# Fitting a minibinder to a TonB domain protein

A phenylalanine sits just past two glycines, where a loop gives way to a helix, and offers a binder a broad aromatic ring to lean on. It belongs to our target, a TonB C-terminal domain-containing protein from Flavobacteriales. All structures and binding outcomes here come from computational prediction, and none has been measured.

The target sequence: MKHLLIIFSILFSAAFSAQETPEKPAEPTSVGQLQEYGTLVKKMNLKDAVLSADVKPEYPGGFGAFGRKFAENMETVKLKNNEQLDTKLYFIVEKDGYIRNATATGTNKKHVEAAEAGIKRVFERWKPAQKNGKPVRYLYIVPLFSKKY

The starting minibinder, 64 residues long: QDPLFFLPFFYLEDGKLRFLEPKEHPEYAAIIQKAKDAGASEEEIRKIEDEIFEIMMKEAMAAQ

Predicted starting complex, target first:
Amino acid sequence: MKHLLIIFSILFSAAFSAQETPEKPAEPTSVGQLQEYGTLVKKMNLKDAVLSADVKPEYPGGFGAFGRKFAENMETVKLKNNEQLDTKLYFIVEKDGYIRNATATGTNKKHVEAAEAGIKRVFERWKPAQKNGKPVRYLYIVPLFSKKY
Amino acid sequence: QDPLFFLPFFYLEDGKLRFLEPKEHPEYAAIIQKAKDAGASEEEIRKIEDEIFEIMMKEAMAAQ
Repeated sequence: MKHLLIIFSILFSAAFSAQETPEKPAEPTSVGQLQEYGTLVKKMNLKDAVLSADVKPEYPGGFGAFGRKFAENMETVKLKNNEQLDTKLYFIVEKDGYIRNATATGTNKKHVEAAEAGIKRVFERWKPAQKNGKPVRYLYIVPLFSKKY
Repeated sequence: QDPLFFLPFFYLEDGKLRFLEPKEHPEYAAIIQKAKDAGASEEEIRKIEDEIFEIMMKEAMAAQ
């Protein structure tokens, strides 16, 4: 069901780009509204970082190129049978396009450590996010959940 | 049987993190191919893929 909604949204992007719906108040609009804010602020510098920008950060070659580079840098982690991962990777693309603030959370500590080590090995400079024509610090939240087949 | 949706665009295979390209994704590959058949440039395809990644991230976070 969710993937059908995603597909229709993509197909209609160009046709409905001017159509707007009100923002739902349940989603966080600032870093301070994150449920995990209290944990994250102890592990990384969140000052002035945003979750939304007029222009999102751009990795050279697109988000897919970033995804490939990150996956290449992650160490193999053995899982227990039927284990589901809940790991989330948090990183900030700084105003100069580099990542200097990153952490991960999750119940599998080896997977968390692998994610933190992997992101540190992604050195390529991003084109930074912009808000009102100015570069801003942008927080990415990337779920690294395993899937059951 | 309806197989589980692959979320997010990463998955594990024997403990190794793998990246699932939208063009290889069971639910998005047809969208990418239709755009290519319609004459979309490589840059237009990349922008579509970036939008797909954004949607996948939001859906994975909402499913928590």

That phenylalanine is target F63. The binder starts with its third helix against it, two strands beside target F70 and M74, and its first helix near target P143 to Y149. Each trial makes substitutions in the working design, meaning the best binder so far, and is judged against it.

## The first helix and the edges of the site

Trial 1 combines P8I and E21D, and predicted affinity decreases sharply. Binder P8 originally rests on target P143, L144 and F145, while E21 forms a salt bridge with target R68. Isoleucine may disturb that fit and aspartate may fall short of the arginine, but the variant cannot be placed reliably enough to tell.

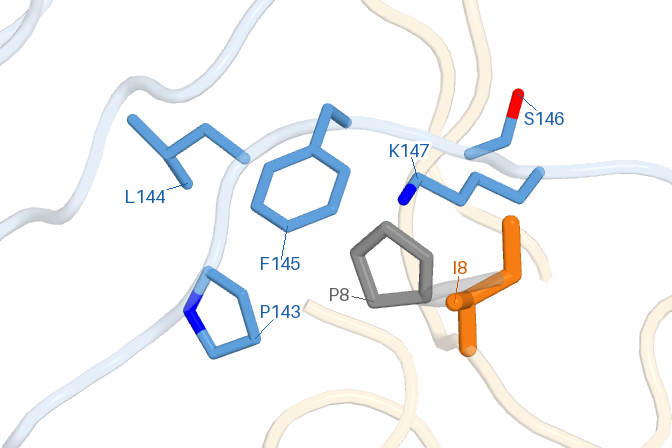
P8I beside target P143 to K147, with the old side chain in gray, the new one in orange and target residues in blue. Each close-up shows one of several predicted models, with close polar atoms joined by dashes; only those that persist from model to model count as bonds in the text.

Trial 2 makes L4Y and D14N, leaving predicted affinity about the same. The tyrosine keeps target K148 and also reaches L79, while binder N14 finds no lasting partner. The pose shifts, and losses such as the backbone hydrogen bond from binder G15 to target V77 may offset the gain. The starting sequence remains the working design.

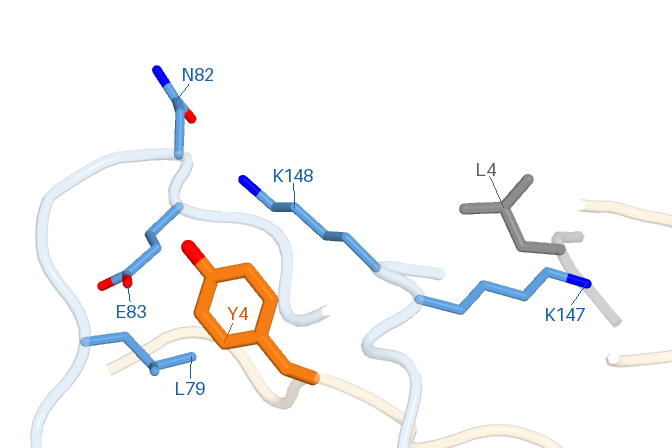
L4Y near target L79, K147 and K148, with the old binder overlaid on the new pose.

Trial 3 brings together L4S, F9G and M61L, which are predicted to boost binding. Serine gives up target K148, glycine gives up target F63 and V142, and leucine takes over methionine's place on target K88, I141 and P143. Elsewhere, binder L17 gains target L144 and binder E59 pairs with target K2, though binder L12 leaves target L79.

Leucine may cover the same patch with less flexibility, and removing the ring at position 9 may let its neighbors settle, but neither effect is isolated. All three substitutions enter the working design.

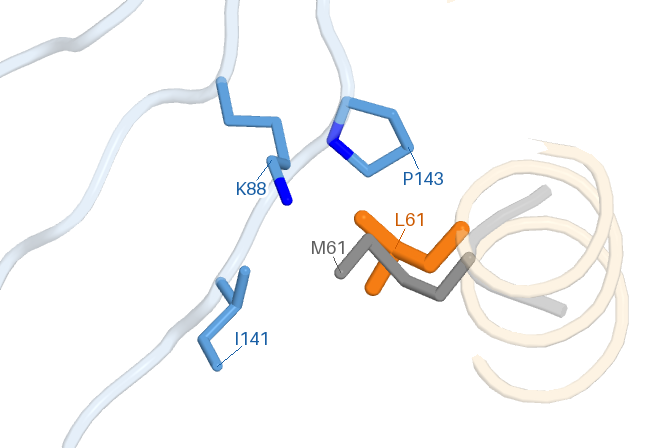
M61L with target K88, I141 and P143.

## Along the third helix

With H25F, E43R and I52M in trial 4, predicted affinity decreases. Binder R43 turns a like-charge encounter with target E58 into a salt bridge, but binder R46 loses its own bridge to that glutamate, so the target merely changes partners. M52 still touches target I10, and F25 adds a hydrophobic ring with no steady target contact.

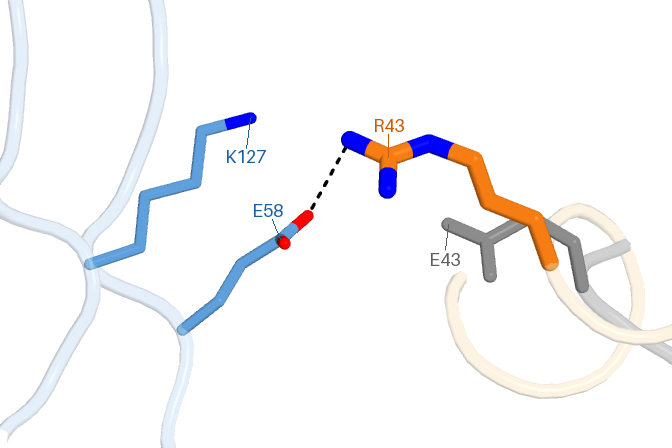
E43R with target E58 and K127.

Trial 5 introduces K16M, E21Q and M57F, a set predicted to diminish binding greatly. In the working design, K16 hydrogen bonds to the backbone of target A71 and M74, E21 pairs with target R68, and M57 nestles among target F63, V142 and P143. Removing two charges or inserting a rigid ring could each be costly, but no dependable pose emerges to distinguish them.

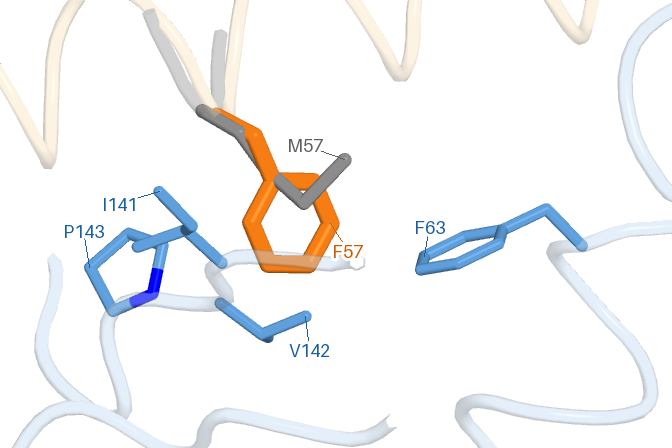
M57F among target F63, I141, V142 and P143, with the variant overlaid on the earlier design's pose.

Trial 6 pairs I48M with A60F, and predicted affinity is essentially unchanged. The new phenylalanine keeps target P143 and extends to S146 and K147. Meanwhile, position 48 lets go of target A14, and binder E59 loses target K2 and I6. These changes may cancel out, and neither substitution is kept.

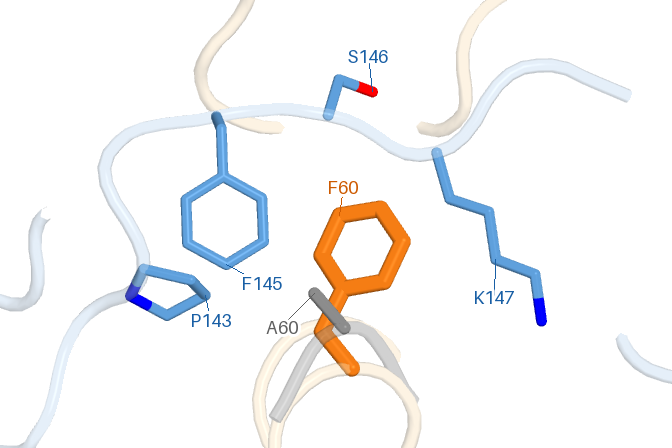
A60F beside target P143, F145, S146 and K147.

## The two strands and their neighbors

Trial 7 applies G9Y, K16Q and L17V, and predicted affinity decreases steeply. Tyrosine picks up target V142 and P143, but glutamine drops lysine's hydrogen bonds to the target backbone. Valine retains target A71 and M74 while losing F70 and L144, which suggests it is too short to fill leucine's space.

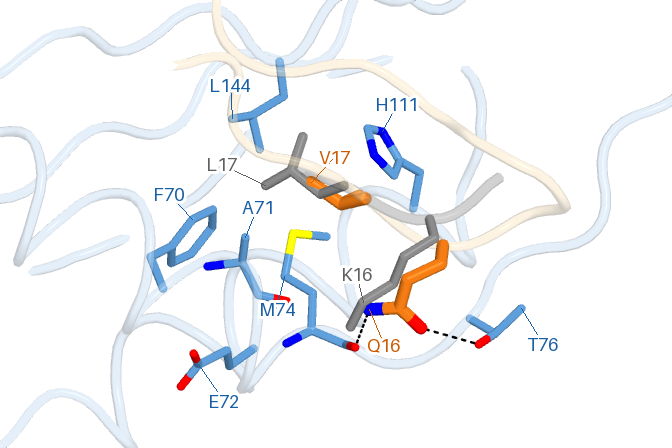
L17V and K16Q near target F70, A71, M74, T76 and L144.

In trial 8, P8L and F10T are predicted to boost binding greatly. The old phenylalanine lies against target G67, F70, V142 and L144. Threonine instead hydrogen bonds to target S146 and the backbone of F145, while binder L8 only grazes target F145.

The pose shifts, and binder F19 takes up target F70, V142 and L144. One plausible reading is that the hydrophobic patch stays covered by a different ring while threonine adds polar bonds, although the loss of proline may also contribute. Both substitutions join the working design.

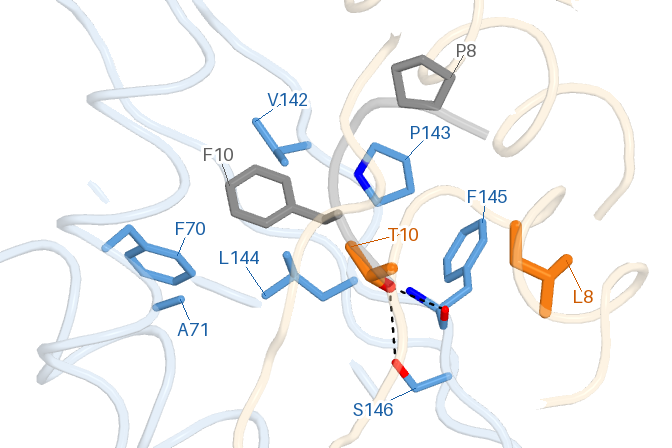
F10T and P8L with target F70, A71 and V142 to S146.

Trial 9 makes L17Y and L20I, and predicted affinity decreases. Binder L17 sits on target F70, A71 and M74, a nonpolar surface well suited to leucine. Tyrosine keeps only M74 of these and turns toward target L144, bonding to its backbone. Position 20 has no steady target contact before or after.

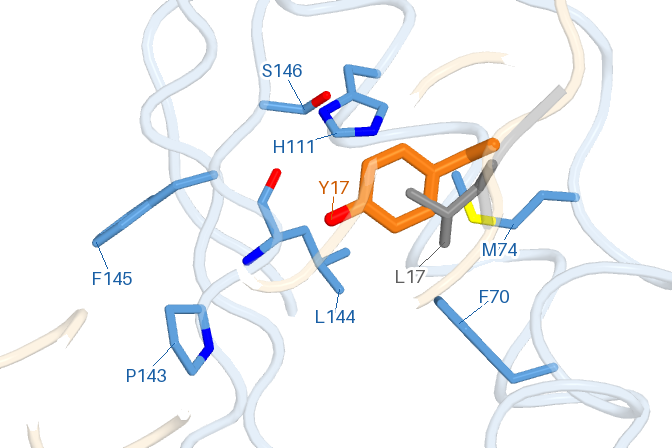
L17Y near target F70, M74 and L144.

Trial 10 combines L17Y, R18V and E27K, which are predicted to diminish binding. Here tyrosine reaches target T76 and H111 and bonds to the backbone of V77, but leaves F70. In the shifted pose, binder F19 also loses target F70 and L144. Binder positions 18 and 27 hold no lasting contact with the target.

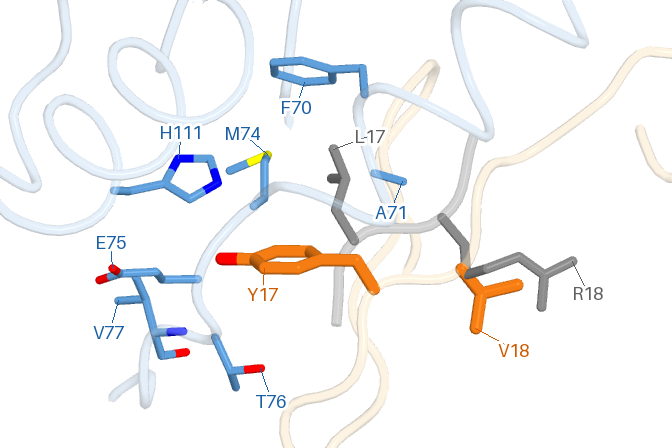
L17Y and R18V with target F70, M74, T76, V77 and H111.

For D2S, F6E and L17Y in trial 11, predicted affinity decreases. Binder S2 has no steady partner, and E6 only brushes target K147. Tyrosine again exchanges target F70 for a backbone hydrogen bond with target V77, suggesting that the bond does not repay the lost packing.

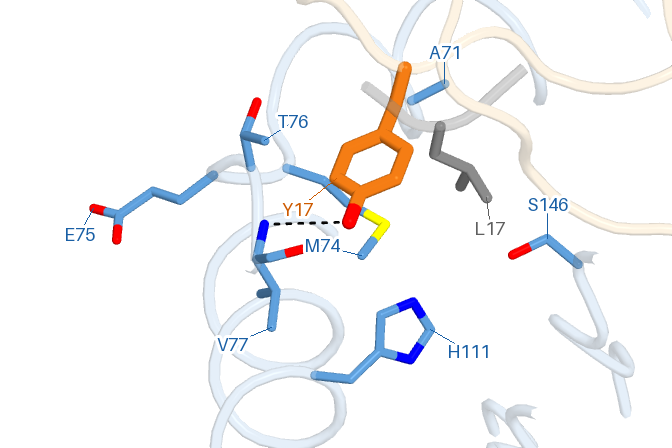
L17Y beside target A71 and M74 to V77.

Trial 12 groups D2S, L17Y and R18V, and is predicted to diminish binding severely. Tyrosine holds only target A71 and M74. The binder shifts, and although its G9 gains a hydrogen bond to target S146, its F19 comes away from target F70, V142 and L144.

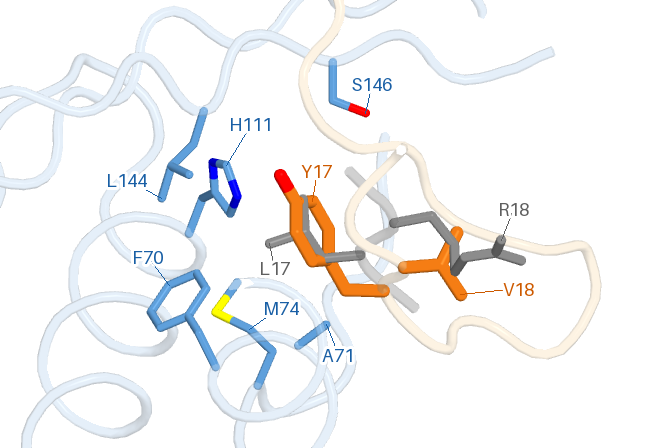
L17Y and R18V near target F70, A71, M74 and L144.

Trial 13 uses just L17Y and R18V, and predicted affinity decreases sharply. Tyrosine bonds to the backbone of target V77, while binder F19 trades the same three hydrophobic partners for target F63. The large drop evidently does not require D2S.

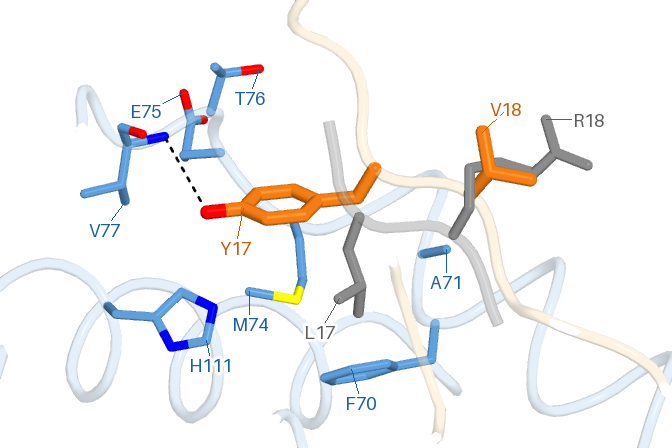
L17Y and R18V with target F70, A71 and M74 to V77.

Trial 14 pairs D2S with L17Y, which is predicted to diminish binding. The pose shifts and tyrosine leaves target F70 and A71 for L144, but binder F19 keeps its patch. Trial 12 differs only by R18V and fares worse, so valine adds a penalty in this setting, perhaps by altering how the strand presents neighboring F19.

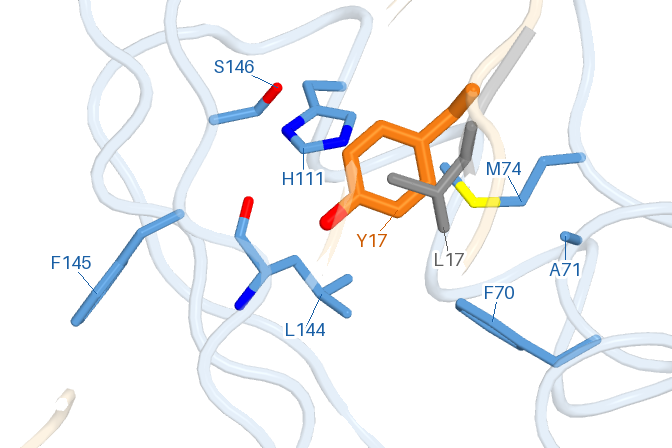
L17Y among target F70, A71, M74 and L144.

With F6E, L17Y and E24D in trial 15, predicted affinity decreases. Neither acidic side chain engages the target. Tyrosine moves toward target E75, T76 and V77, and binder F19 loses target F70 and L144 as the pose shifts. L17Y is never tested alone, but every variant carrying it loses the contact between position 17 and target F70, suggesting that tyrosine fits poorly here.

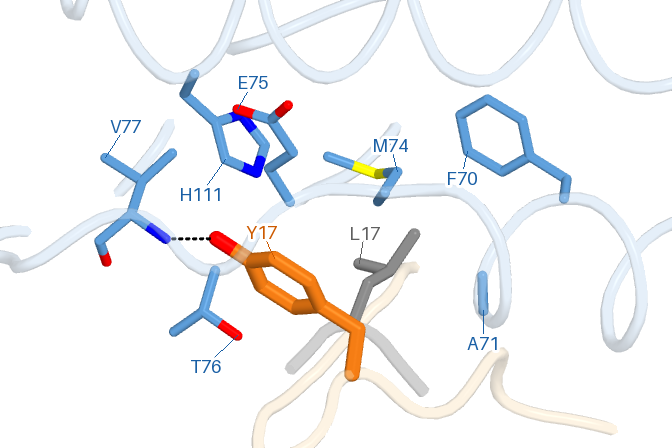
L17Y with target F70, A71 and M74 to V77.

## The helices and the first strand

Trial 16 introduces F5L, L8M and D50L, together predicted to diminish binding. Binder F5 spans target S146, K147 and Y149, whereas leucine barely reaches K147. L50 touches target K56 and F63, but its side chain cannot reproduce aspartate's hydrogen bond to the F63 backbone. Closer packing of binder M8 on target F145 apparently does not compensate.

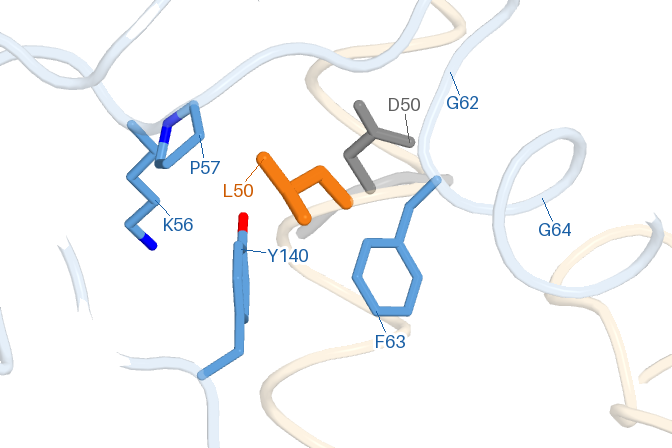
D50L near target K56, G62, F63 and G64.

Trial 17 makes F5W and T10Q, and predicted affinity decreases greatly. Tryptophan loses most of phenylalanine's packing, and glutamine loses threonine's hydrogen bonds to target F145 and S146. The pose shifts, and binder L17 also leaves target M74. Each substitution keeps the broad chemistry but adds size, so geometry seems to matter.

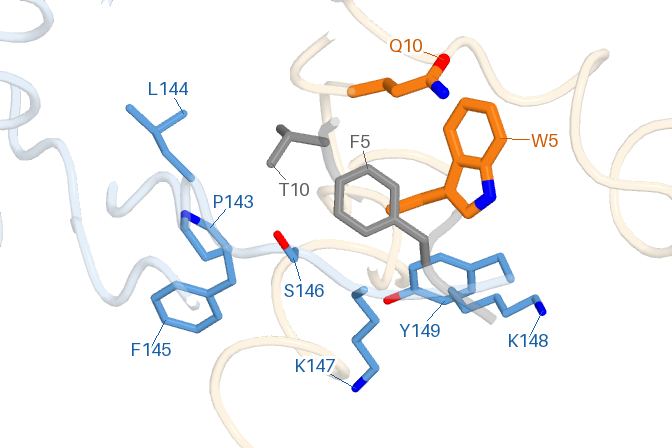
F5W and T10Q along target P143 to Y149.

In trial 18, T10V, D50V and L61A are predicted to diminish binding drastically. The valines lack the oxygens with which binder T10 and D50 can hydrogen bond, and alanine is probably too small to cover target K88, I141, P143 and F145 as leucine does. With no trustworthy pose, these explanations rest on the old contacts alone.

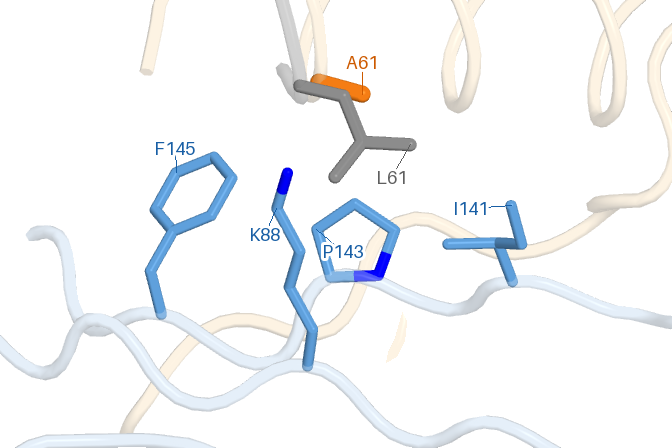
L61A with target K88, I141, P143 and F145.

Trial 19 combines Y11N and M57L, and predicted affinity decreases. Asparagine gains target Y149, but leucine keeps only target V142, losing methionine's contacts with F63 and P143. The pose shifts, and despite new contacts at binder positions 8 and 10, F19 leaves target F70, V142 and L144. Methionine's long, flexible chain may suit this spot better than leucine or the phenylalanine of trial 5.

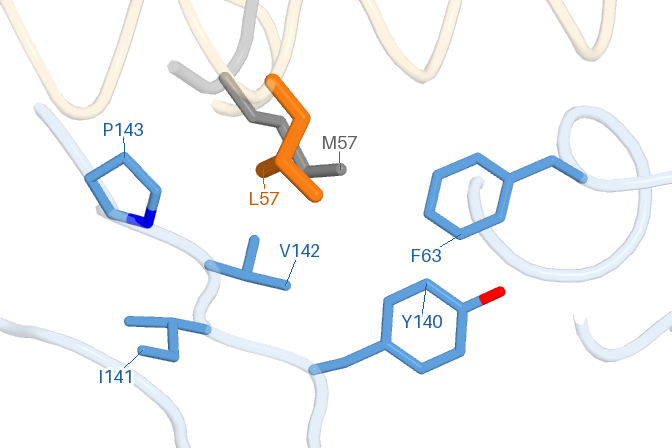
M57L beside target F63 and Y140 to P143.

## What the target wants from a binder

The best design overall comes from trial 8 and carries L4S, P8L, F9G, F10T and M61L. Its predicted affinity is far higher than that of the starting binder, and its interface is modelled with confidence.

The final sequence: QDPSFFLLGTYLEDGKLRFLEPKEHPEYAAIIQKAKDAGASEEEIRKIEDEIFEIMMKEALAAQ

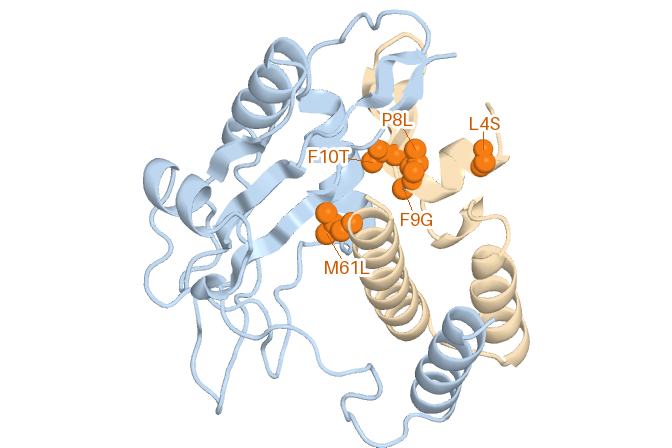
The whole final complex, with the target in pale blue, the binder in pale orange and side chains that differ from the start as orange spheres.

The predictions favor a hydrophobic center built from closely fitted side chains. On the binder's second strand, that means leucine at 17 against target F70, A71 and M74, and phenylalanine at 19 over target F70, V142 and L144. On its third helix, F53 and a flexible M57 meet target F63, while L61 covers target I141, P143 and F145. Binder F5 extends the packing to target K147 and Y149.

Around this center, the predictions favor well-placed polar groups: a small hydroxyl-bearing threonine at binder position 10 for target F145 and S146, aspartate at 50 for the backbone of target F63, and lysine at 16 for the backbone of target E72 and M74. Binder G15 bonds backbone to backbone with target V77, and binder E21, E54 and K58 form salt bridges with target R68, K56 and E27, respectively.

Because the substitutions come in groups, advice on single positions remains an inference. Still, the predictions argue against tyrosine or valine at binder position 17, valine at 18, glutamine or valine at 10, nonpolar residues at 50, and leucine or phenylalanine at 57. They also disfavor gaining a contact at the rim if it comes with binder L17 or F19 pulling away from target F70.